# Minibinder design against a DUF3024 domain-containing protein

Target sequence: MPDAQAASWKHLPAPKKRVKLPFDAIYTAEQYARLRQGRIPAEMEDKWFIYLDDGVLRFHRSWTGIWIYALRLDAVGDQWRAHDAWVNREADQYGCTDLETDRKLLARLVDGLLAAPRG

Starting binder: NKLEEERLKEFEKFSKKIDEYYKESKKLKNKEEKKKLRKKLADLLKEVYKLQEEVKFILNRDIFEHIEKYGNPKFLRMMEKVIDKVLPD

Here is the predicted structure of the unmutated complex.
């Protein structure tokens, strides 16, 4: 299954209004490969397009292309550090204003990528 | 483009129904009534998805991208709220 790329699905540019989101984790090379694979929407119920580009894991809503979360991934030796996340705060794009809700959702999306079958 | 105009008109029709049902859903307290309206919203989302796939295939265009560039940004926000409410994460 090919890795998701910018050309794989529609996506909008970064929001002008965004805030830092607490997230800091270390991943193995195998886990990084799962994150790099991302997520290409396959059916109506798939709300997320997720792809890695220029060191940033980018979380877009599949229907609208709206960019909700970003998560930076940097190589640190033979491991990968996930940090420096942000969340969309443009009210005409995204209605959530609670950072803990966003932190939990971002963590669930990342966990979903790590747990996904290869296909 | 005549075909594009017809598809946008259909899109507007579905979007009006979605907006009406969403506003109604915010007023409801009864759990069973909320569930019935949520199902109606899901059915309407299926129609919008089908229409978007048809437009993408026939016209090589994305209706949501077009609306974001040239149309009403309130529509995209409304759709995001409905999708978020109706479809699982």
């Amino acid at each position: 299954m090919p890795d998701a790329q910018a050309a794989s699905w529609k996506h909008l540019p970064a929001p002008k209004k965004r805030v830092k989101l607490p997230f800091d984790a270390i991943y193995t090379a195998e886990q990084y490969a799962r994150l790099r694979q991302g997520r290409i929407p396959a059916e109506m119920e798939d709300k997320w397009f997720i792809y890695l580009d220029d060191g940033v894991l980018r979380f877009h809503r599949s229907w609208t292309g709206i960019w909700i979360y970003a998560l930076r991934l940097d190589a640190v030796g033979d491991q990968w550090r996930a940090h420096d996340a942000w969340v969309n705060r443009e009210a005409d794009q995204y209605g959530c204003t609670d950072l803990e809700t966003d932190r939990k959702l971002l963590a669930r999306l990342v966990d979903g990528l790590l747990a996904a079958p290869r296909g | 483009n005549k075909l594009e105009e017809e598809r946008l008109k259909e899109f507007e029709k579905f979007s009006k129904k979605i907006d009406e049902y969403y506003k109604e859903s915010k007023k409801l307290k009864n759990k069973e009534e909320k569930k019935k309206l949520r199902k109606k919203l899901a059915d309407l989302l299926k129609e919008v998805y089908k229409l978007q796939e048809e437009v993408k295939f026939i016209l090589n265009r994305d209706i949501f991208e077009h609306i974001e560039k040239y149309g009403n940004p309130k529509f995209l926000r409304m759709m995001e709220k409905v999708i978020d409410k109706v479809l699982p994460d």

All structures and outcomes below are model predictions, and none has been measured experimentally.

## 1. L45M+M79E

For L45M+M79E, the model expects binding to fall sharply from that of the starting design, the current lead. Binder L45, in helix 2, rests on target W63, and binder M79, in helix 4, grazes the same ring. The mutant has no reliable docked position. A more flexible chain at 45 and a charge at 79 may both suit this aromatic surface poorly.

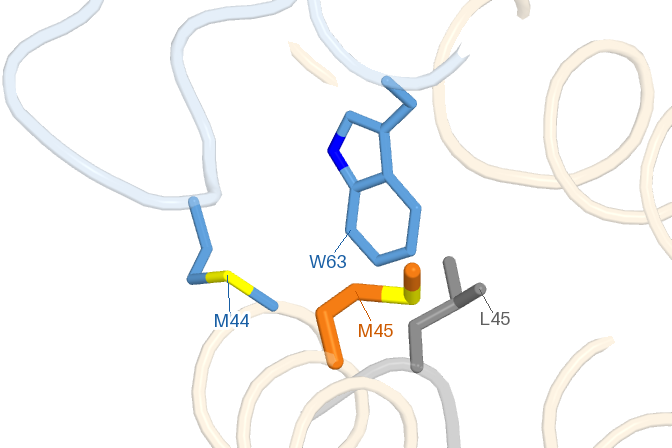
L45M beside target M44 and W63, with the old side chain gray, the new one orange and target residues blue. Dashes in these pictures mark polar contacts in a single prediction; some don't hold up in repeat predictions, and the text doesn't count them.

## 2. V48A+E80R

With V48A+E80R, the current lead is predicted to remain by far the better binder. Binder V48 touches target W63, while binder E80 forms a salt bridge with target R61, hydrogen-bonds to T64 and lies against I66. The model cannot place the mutant confidently. Alanine offers less nonpolar surface, and arginine at 80 probably repels target R61.

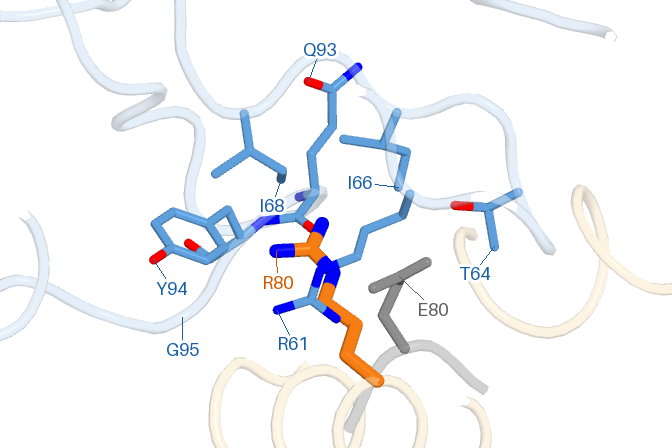
E80R overlaid on the earlier pose, near target R61, T64 and I66.

## 3. E68L+R77I

The predicted takeaway for E68L+R77I is that binding deteriorates badly. In the lead, helix 3 residue E68 meets target L12, and helix 4 residue R77 meets target D92. Both substitutions trade a charge for a hydrophobic group. No dependable complex emerges, and the old contacts do not reveal why.

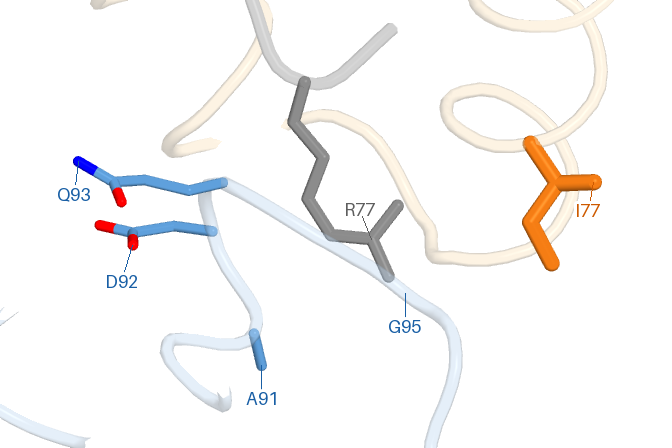
R77I overlaid on the earlier pose, near target A91, D92 and Q93.

## 4. F64L+E80R

Next to the current lead, the F64L+E80R mutant is predicted to bind much worse. Binder F64, in helix 3, sets its ring against target W63, an aromatic pairing that leucine cannot reproduce. E80R again puts a positive charge where target R61 had an acidic partner. Either could account for the uncertain docking.

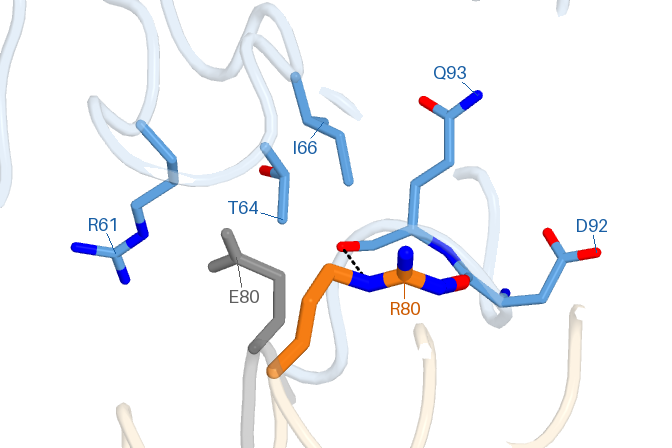
E80R with target R61, T64 and I66.

## 5. L45V+F64S

By the model's reckoning, L45V+F64S is a far weaker binder than the current lead. Both original side chains lean on target W63. Valine is shorter than leucine, and serine is small and polar, so the pair probably strips away much of the tryptophan's cover. The model finds no convincing pose.

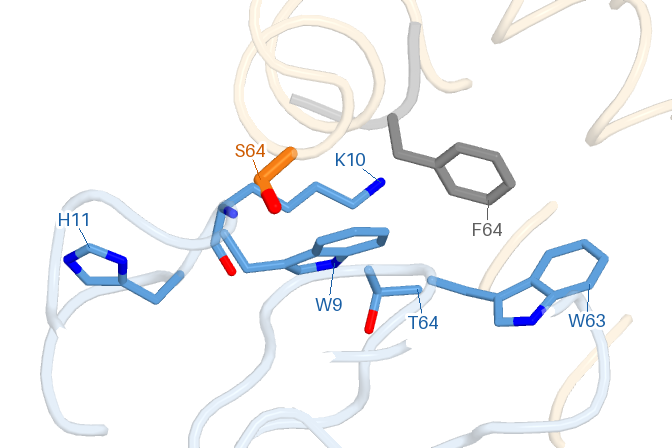
F64S overlaid on the earlier pose, near target K10, W63 and T64.

## 6. A42L+Y49M

Per the model, A42L+Y49M probably enhances recognition of the target. Both positions lie in helix 2. Binder A42 only brushes target M44, whereas leucine reaches both M44 and E45. Binder Y49 touches target M44 and W63, and methionine keeps only W63. The longer nonpolar chain at 42 may take over the covering of M44, though neither substitution is tested alone.

Elsewhere, binder L76 meets target T64, and binder D89 gains a backbone hydrogen bond to target R39 and a hydrogen bond to W48. Binder V48 leaves target W63, binder L87 leaves target M44, and binder D84 loses its salt bridge to target K47. This mutant becomes the current lead.

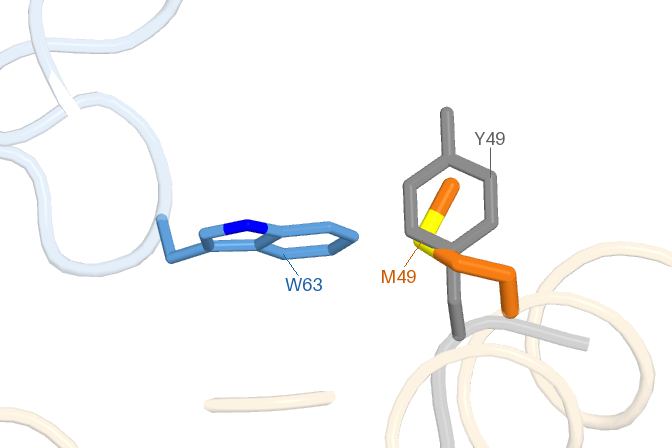
Y49M beside target W63, with the old binder overlaid on the new pose.

## 7. D62Y+D89K

For D62Y+D89K, the model expects binding to fall. Binder loop residue D62 forms a salt bridge with target K10, while tyrosine finds no lasting partner. Terminal D89 bridges to target K47 and R108 and also contacts R39, W48 and L105. Lysine retains only a backbone hydrogen bond to K47, probably because this basic patch disfavors a positive charge.

The binder shifts: its L42 and L45 lose their target contacts, while its K56 pairs with target E45. The lead is unchanged.

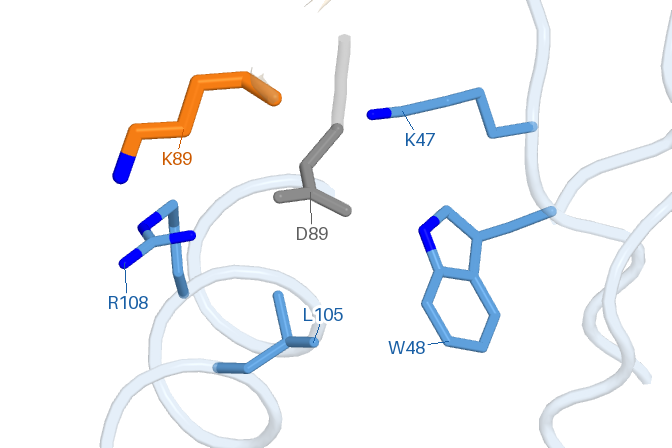
D89K with target K47, W48, L105 and R108.

## 8. M79Y+P88A

With M79Y+P88A, the current lead is expected to stay well ahead as a binder. Binder M79 skims target W63 and T64, and binder P88, in the C-terminal loop, rests on target E45. The mutant's placement is unreliable. Tyrosine may crowd the interface, and losing proline may loosen the tail.

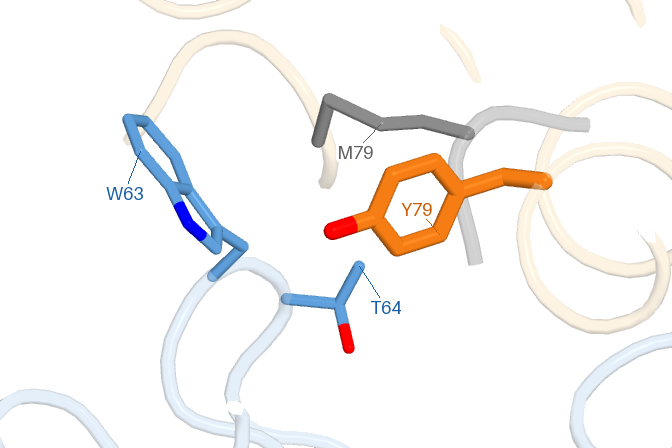
M79Y with target W63 and T64.

## 9. R77I+L87F

The predicted takeaway for R77I+L87F is that binding improves. Binder I77 gives up arginine's salt bridge to target D92 but lies against both D92 and Q93. In the binder's tail, F87 keeps leucine's contacts with target E45 and K47, including the backbone hydrogen bond to K47, and also reaches W63.

The larger ring plausibly completes the nonpolar shell around that tryptophan. R77I also appears in mutant 3, so its effect may depend on its companions, and its own share here is unknown. Both substitutions carry forward into the current lead.

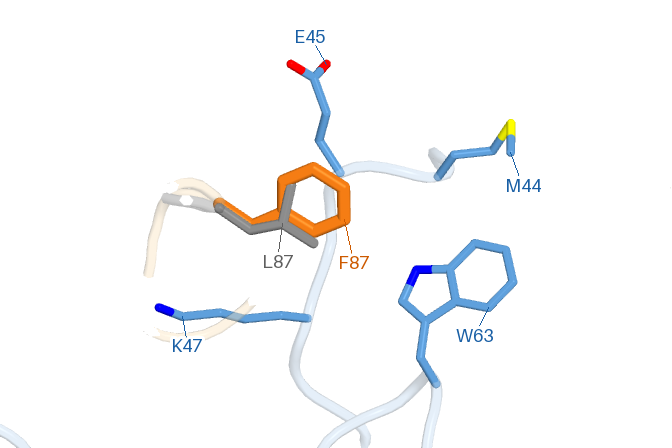
L87F with target M44, E45, K47 and W63.

## 10. L42I+F87Y

Next to the current lead, L42I+F87Y is predicted to bind worse. Isoleucine at binder position 42 loses target E45 and scarcely reaches M44. Binder Y87 keeps target E45 and the backbone bond to K47, but packs against M44 instead of K47 and W63. The pose moves, and binder L45 also slips from target W63 to M44. Earlier branching at 42 or the added hydroxyl at 87 may spoil a close fit.

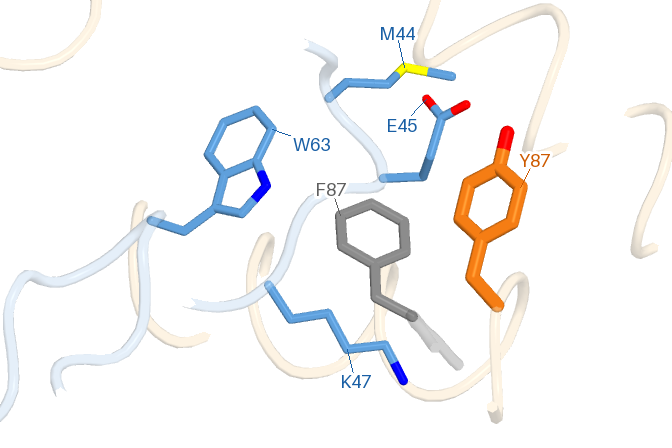
F87Y with target M44, E45, K47 and W63.

## 11. E80D+D84N

By the model's reckoning, E80D+D84N is a weaker binder than the current lead. Binder D80 keeps the salt bridge to target R61 but, being shorter, no longer reaches T64 or I66. Further along helix 4, neutral N84 hydrogen-bonds to target K47 and R61 but lacks aspartate's salt bridge to R61. Binder F87 also leaves target W63, and binder D89 leaves target W48 and L105. Both reach and charge seem to matter here.

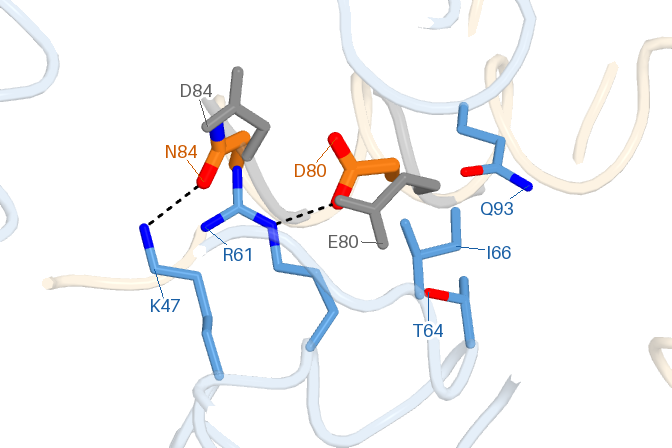
E80D and D84N with target K47, R61, T64 and I66.

## 12. L45N+P88S

Per the model, L45N+P88S probably impairs recognition of the target severely. Asparagine puts a polar amide where binder L45 covers target W63, and serine removes the rigid proline lying on target E45. With no trustworthy pose, poorer packing and a floppier tail are only possible explanations.

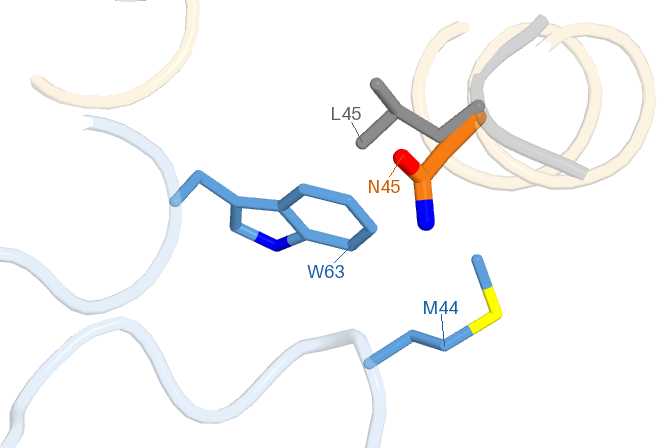
L45N overlaid on the earlier pose, near target M44 and W63.

## 13. R38E+D89Q

For R38E+D89Q, the model expects binding to drop steeply. Binder R38, in helix 2, lies against target E45, where a glutamate would bring like charges together. Glutamine at 89 cannot form aspartate's salt bridges to target K47 and R108. The mutant does not dock convincingly, perhaps because both substitutions worsen the charge match.

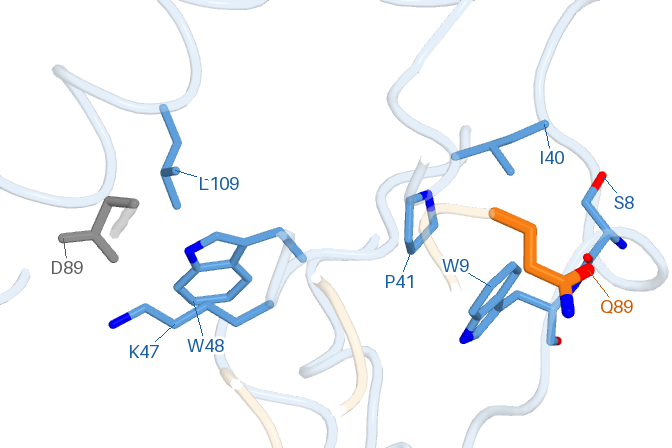
D89Q overlaid on the earlier pose, near target K47, W48 and L109.

## 14. L45F+I77R

With L45F+I77R, the current lead is predicted to remain much the stronger binder. Binder F45 abandons target W63 for M44 and E45. The restored R77 touches target T64 and Q93 and hydrogen-bonds to the D92 backbone.

In the shifted pose, binder L42 and K46 lose target M44, while binder V48, F64 and I67 find target M44, W9 and W63, respectively. Since earlier leads accommodate R77, the bulky ring at 45 is the likelier cause.

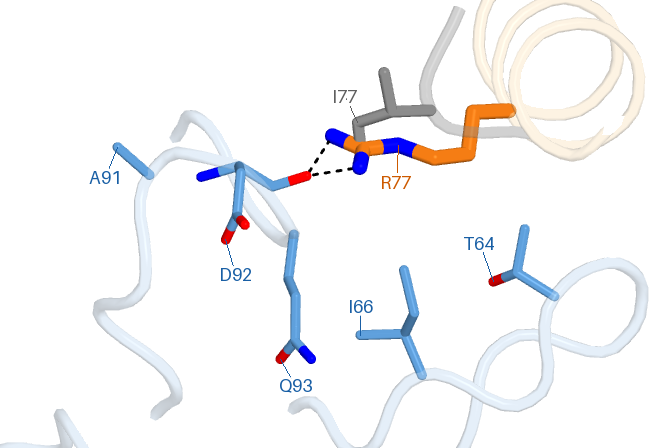
I77R with target T64, D92 and Q93.

## 15. R38K+F64H

The predicted takeaway for R38K+F64H is a large loss of binding. Lysine preserves the charge of binder R38 beside target E45, but changes its shape. Histidine replaces binder F64 with a smaller, more polar ring, which may cover target W63 less well. The docking is too uncertain to separate these effects.

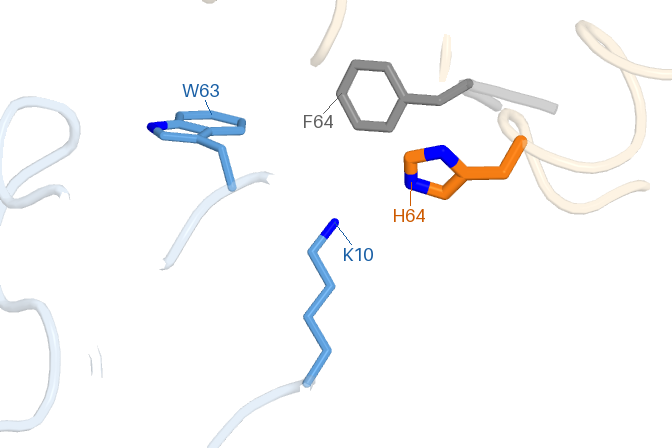
F64H overlaid on the earlier pose, near target K10 and W63.

## 16. D84N+P88F

Next to the current lead, D84N+P88F is expected to bind far worse, and it has no credible pose. Asparagine again removes the binder charge that pairs with target R61. Phenylalanine replaces the compact proline on target E45. The loss exceeds that of mutant 11, which shares D84N, hinting that disturbing the tail adds to the cost.

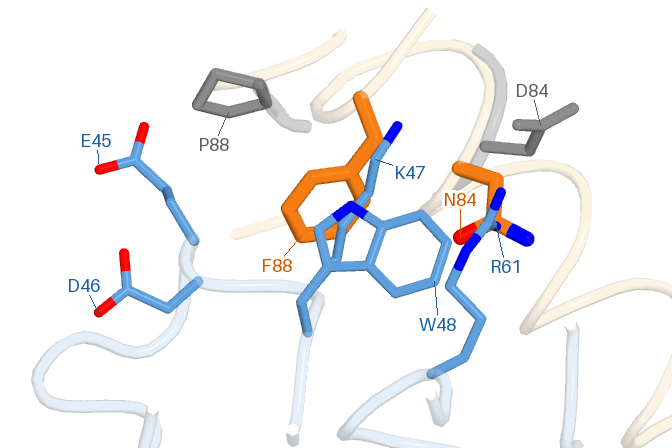
D84N and P88F overlaid on the earlier pose, near target E45, K47 and R61.

## 17. K46L+I83L

By the model's reckoning, K46L+I83L is a much weaker binder than the current lead. Binder K46, in helix 2, lies along target M44, and binder I83, in helix 4, touches target K47 and W63. Leucine could in principle make similar nonpolar contacts at both sites, so the old contacts do not explain why the model loses confidence in the complex.

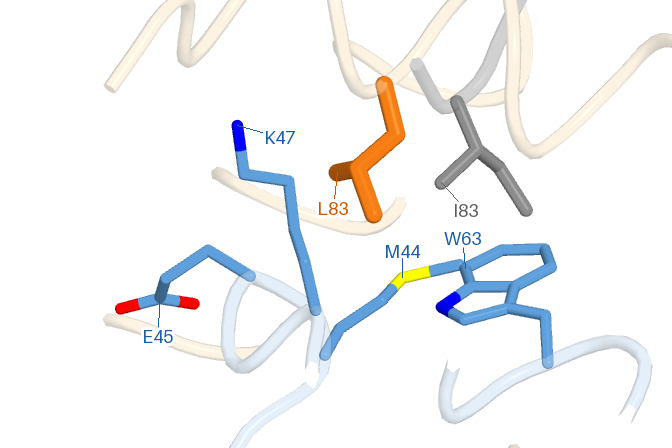
I83L with target M44, E45, K47 and W63.

## The final design

The best design is mutant 9, which carries A42L+Y49M+R77I+L87F. It is predicted to bind far better than the starting design, with a confidently modelled interface.

Final binder: NKLEEERLKEFEKFSKKIDEYYKESKKLKNKEEKKKLRKKLLDLLKEVMKLQEEVKFILNRDIFEHIEKYGNPKFLIMMEKVIDKVFPD

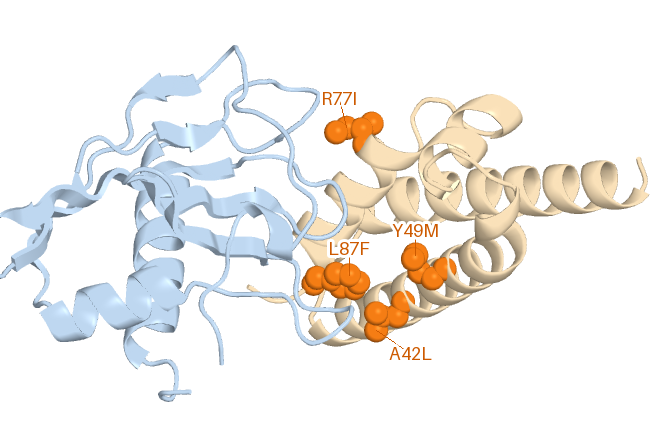
The final complex, with the target pale blue, the binder pale orange and side chains that differ from the start as orange spheres.

## What the target wants from a binder

The predictions favor a close nonpolar shell around target W63, supplied by binder L45, M49, F64, I83 and F87. Beside it, binder L42 and K46 cover target M44, and binder R38 and P88 rest on target E45. Binder I77 lies against target D92 and Q93.

They also favor acidic side chains facing the target's basic residues. Binder E80 and D84 pair with target R61, with glutamate long enough to reach T64 and I66 as well. Binder D89 pairs with target K47 and R108.

The changes to avoid, according to the model, are reversing or neutralizing those acids, shortening E80, replacing L45 or P88, putting a smaller or more polar residue at 64, and combining isoleucine at 42 with tyrosine at 87. Every mutant carries a pair of substitutions, so these preferences for individual positions remain inferences.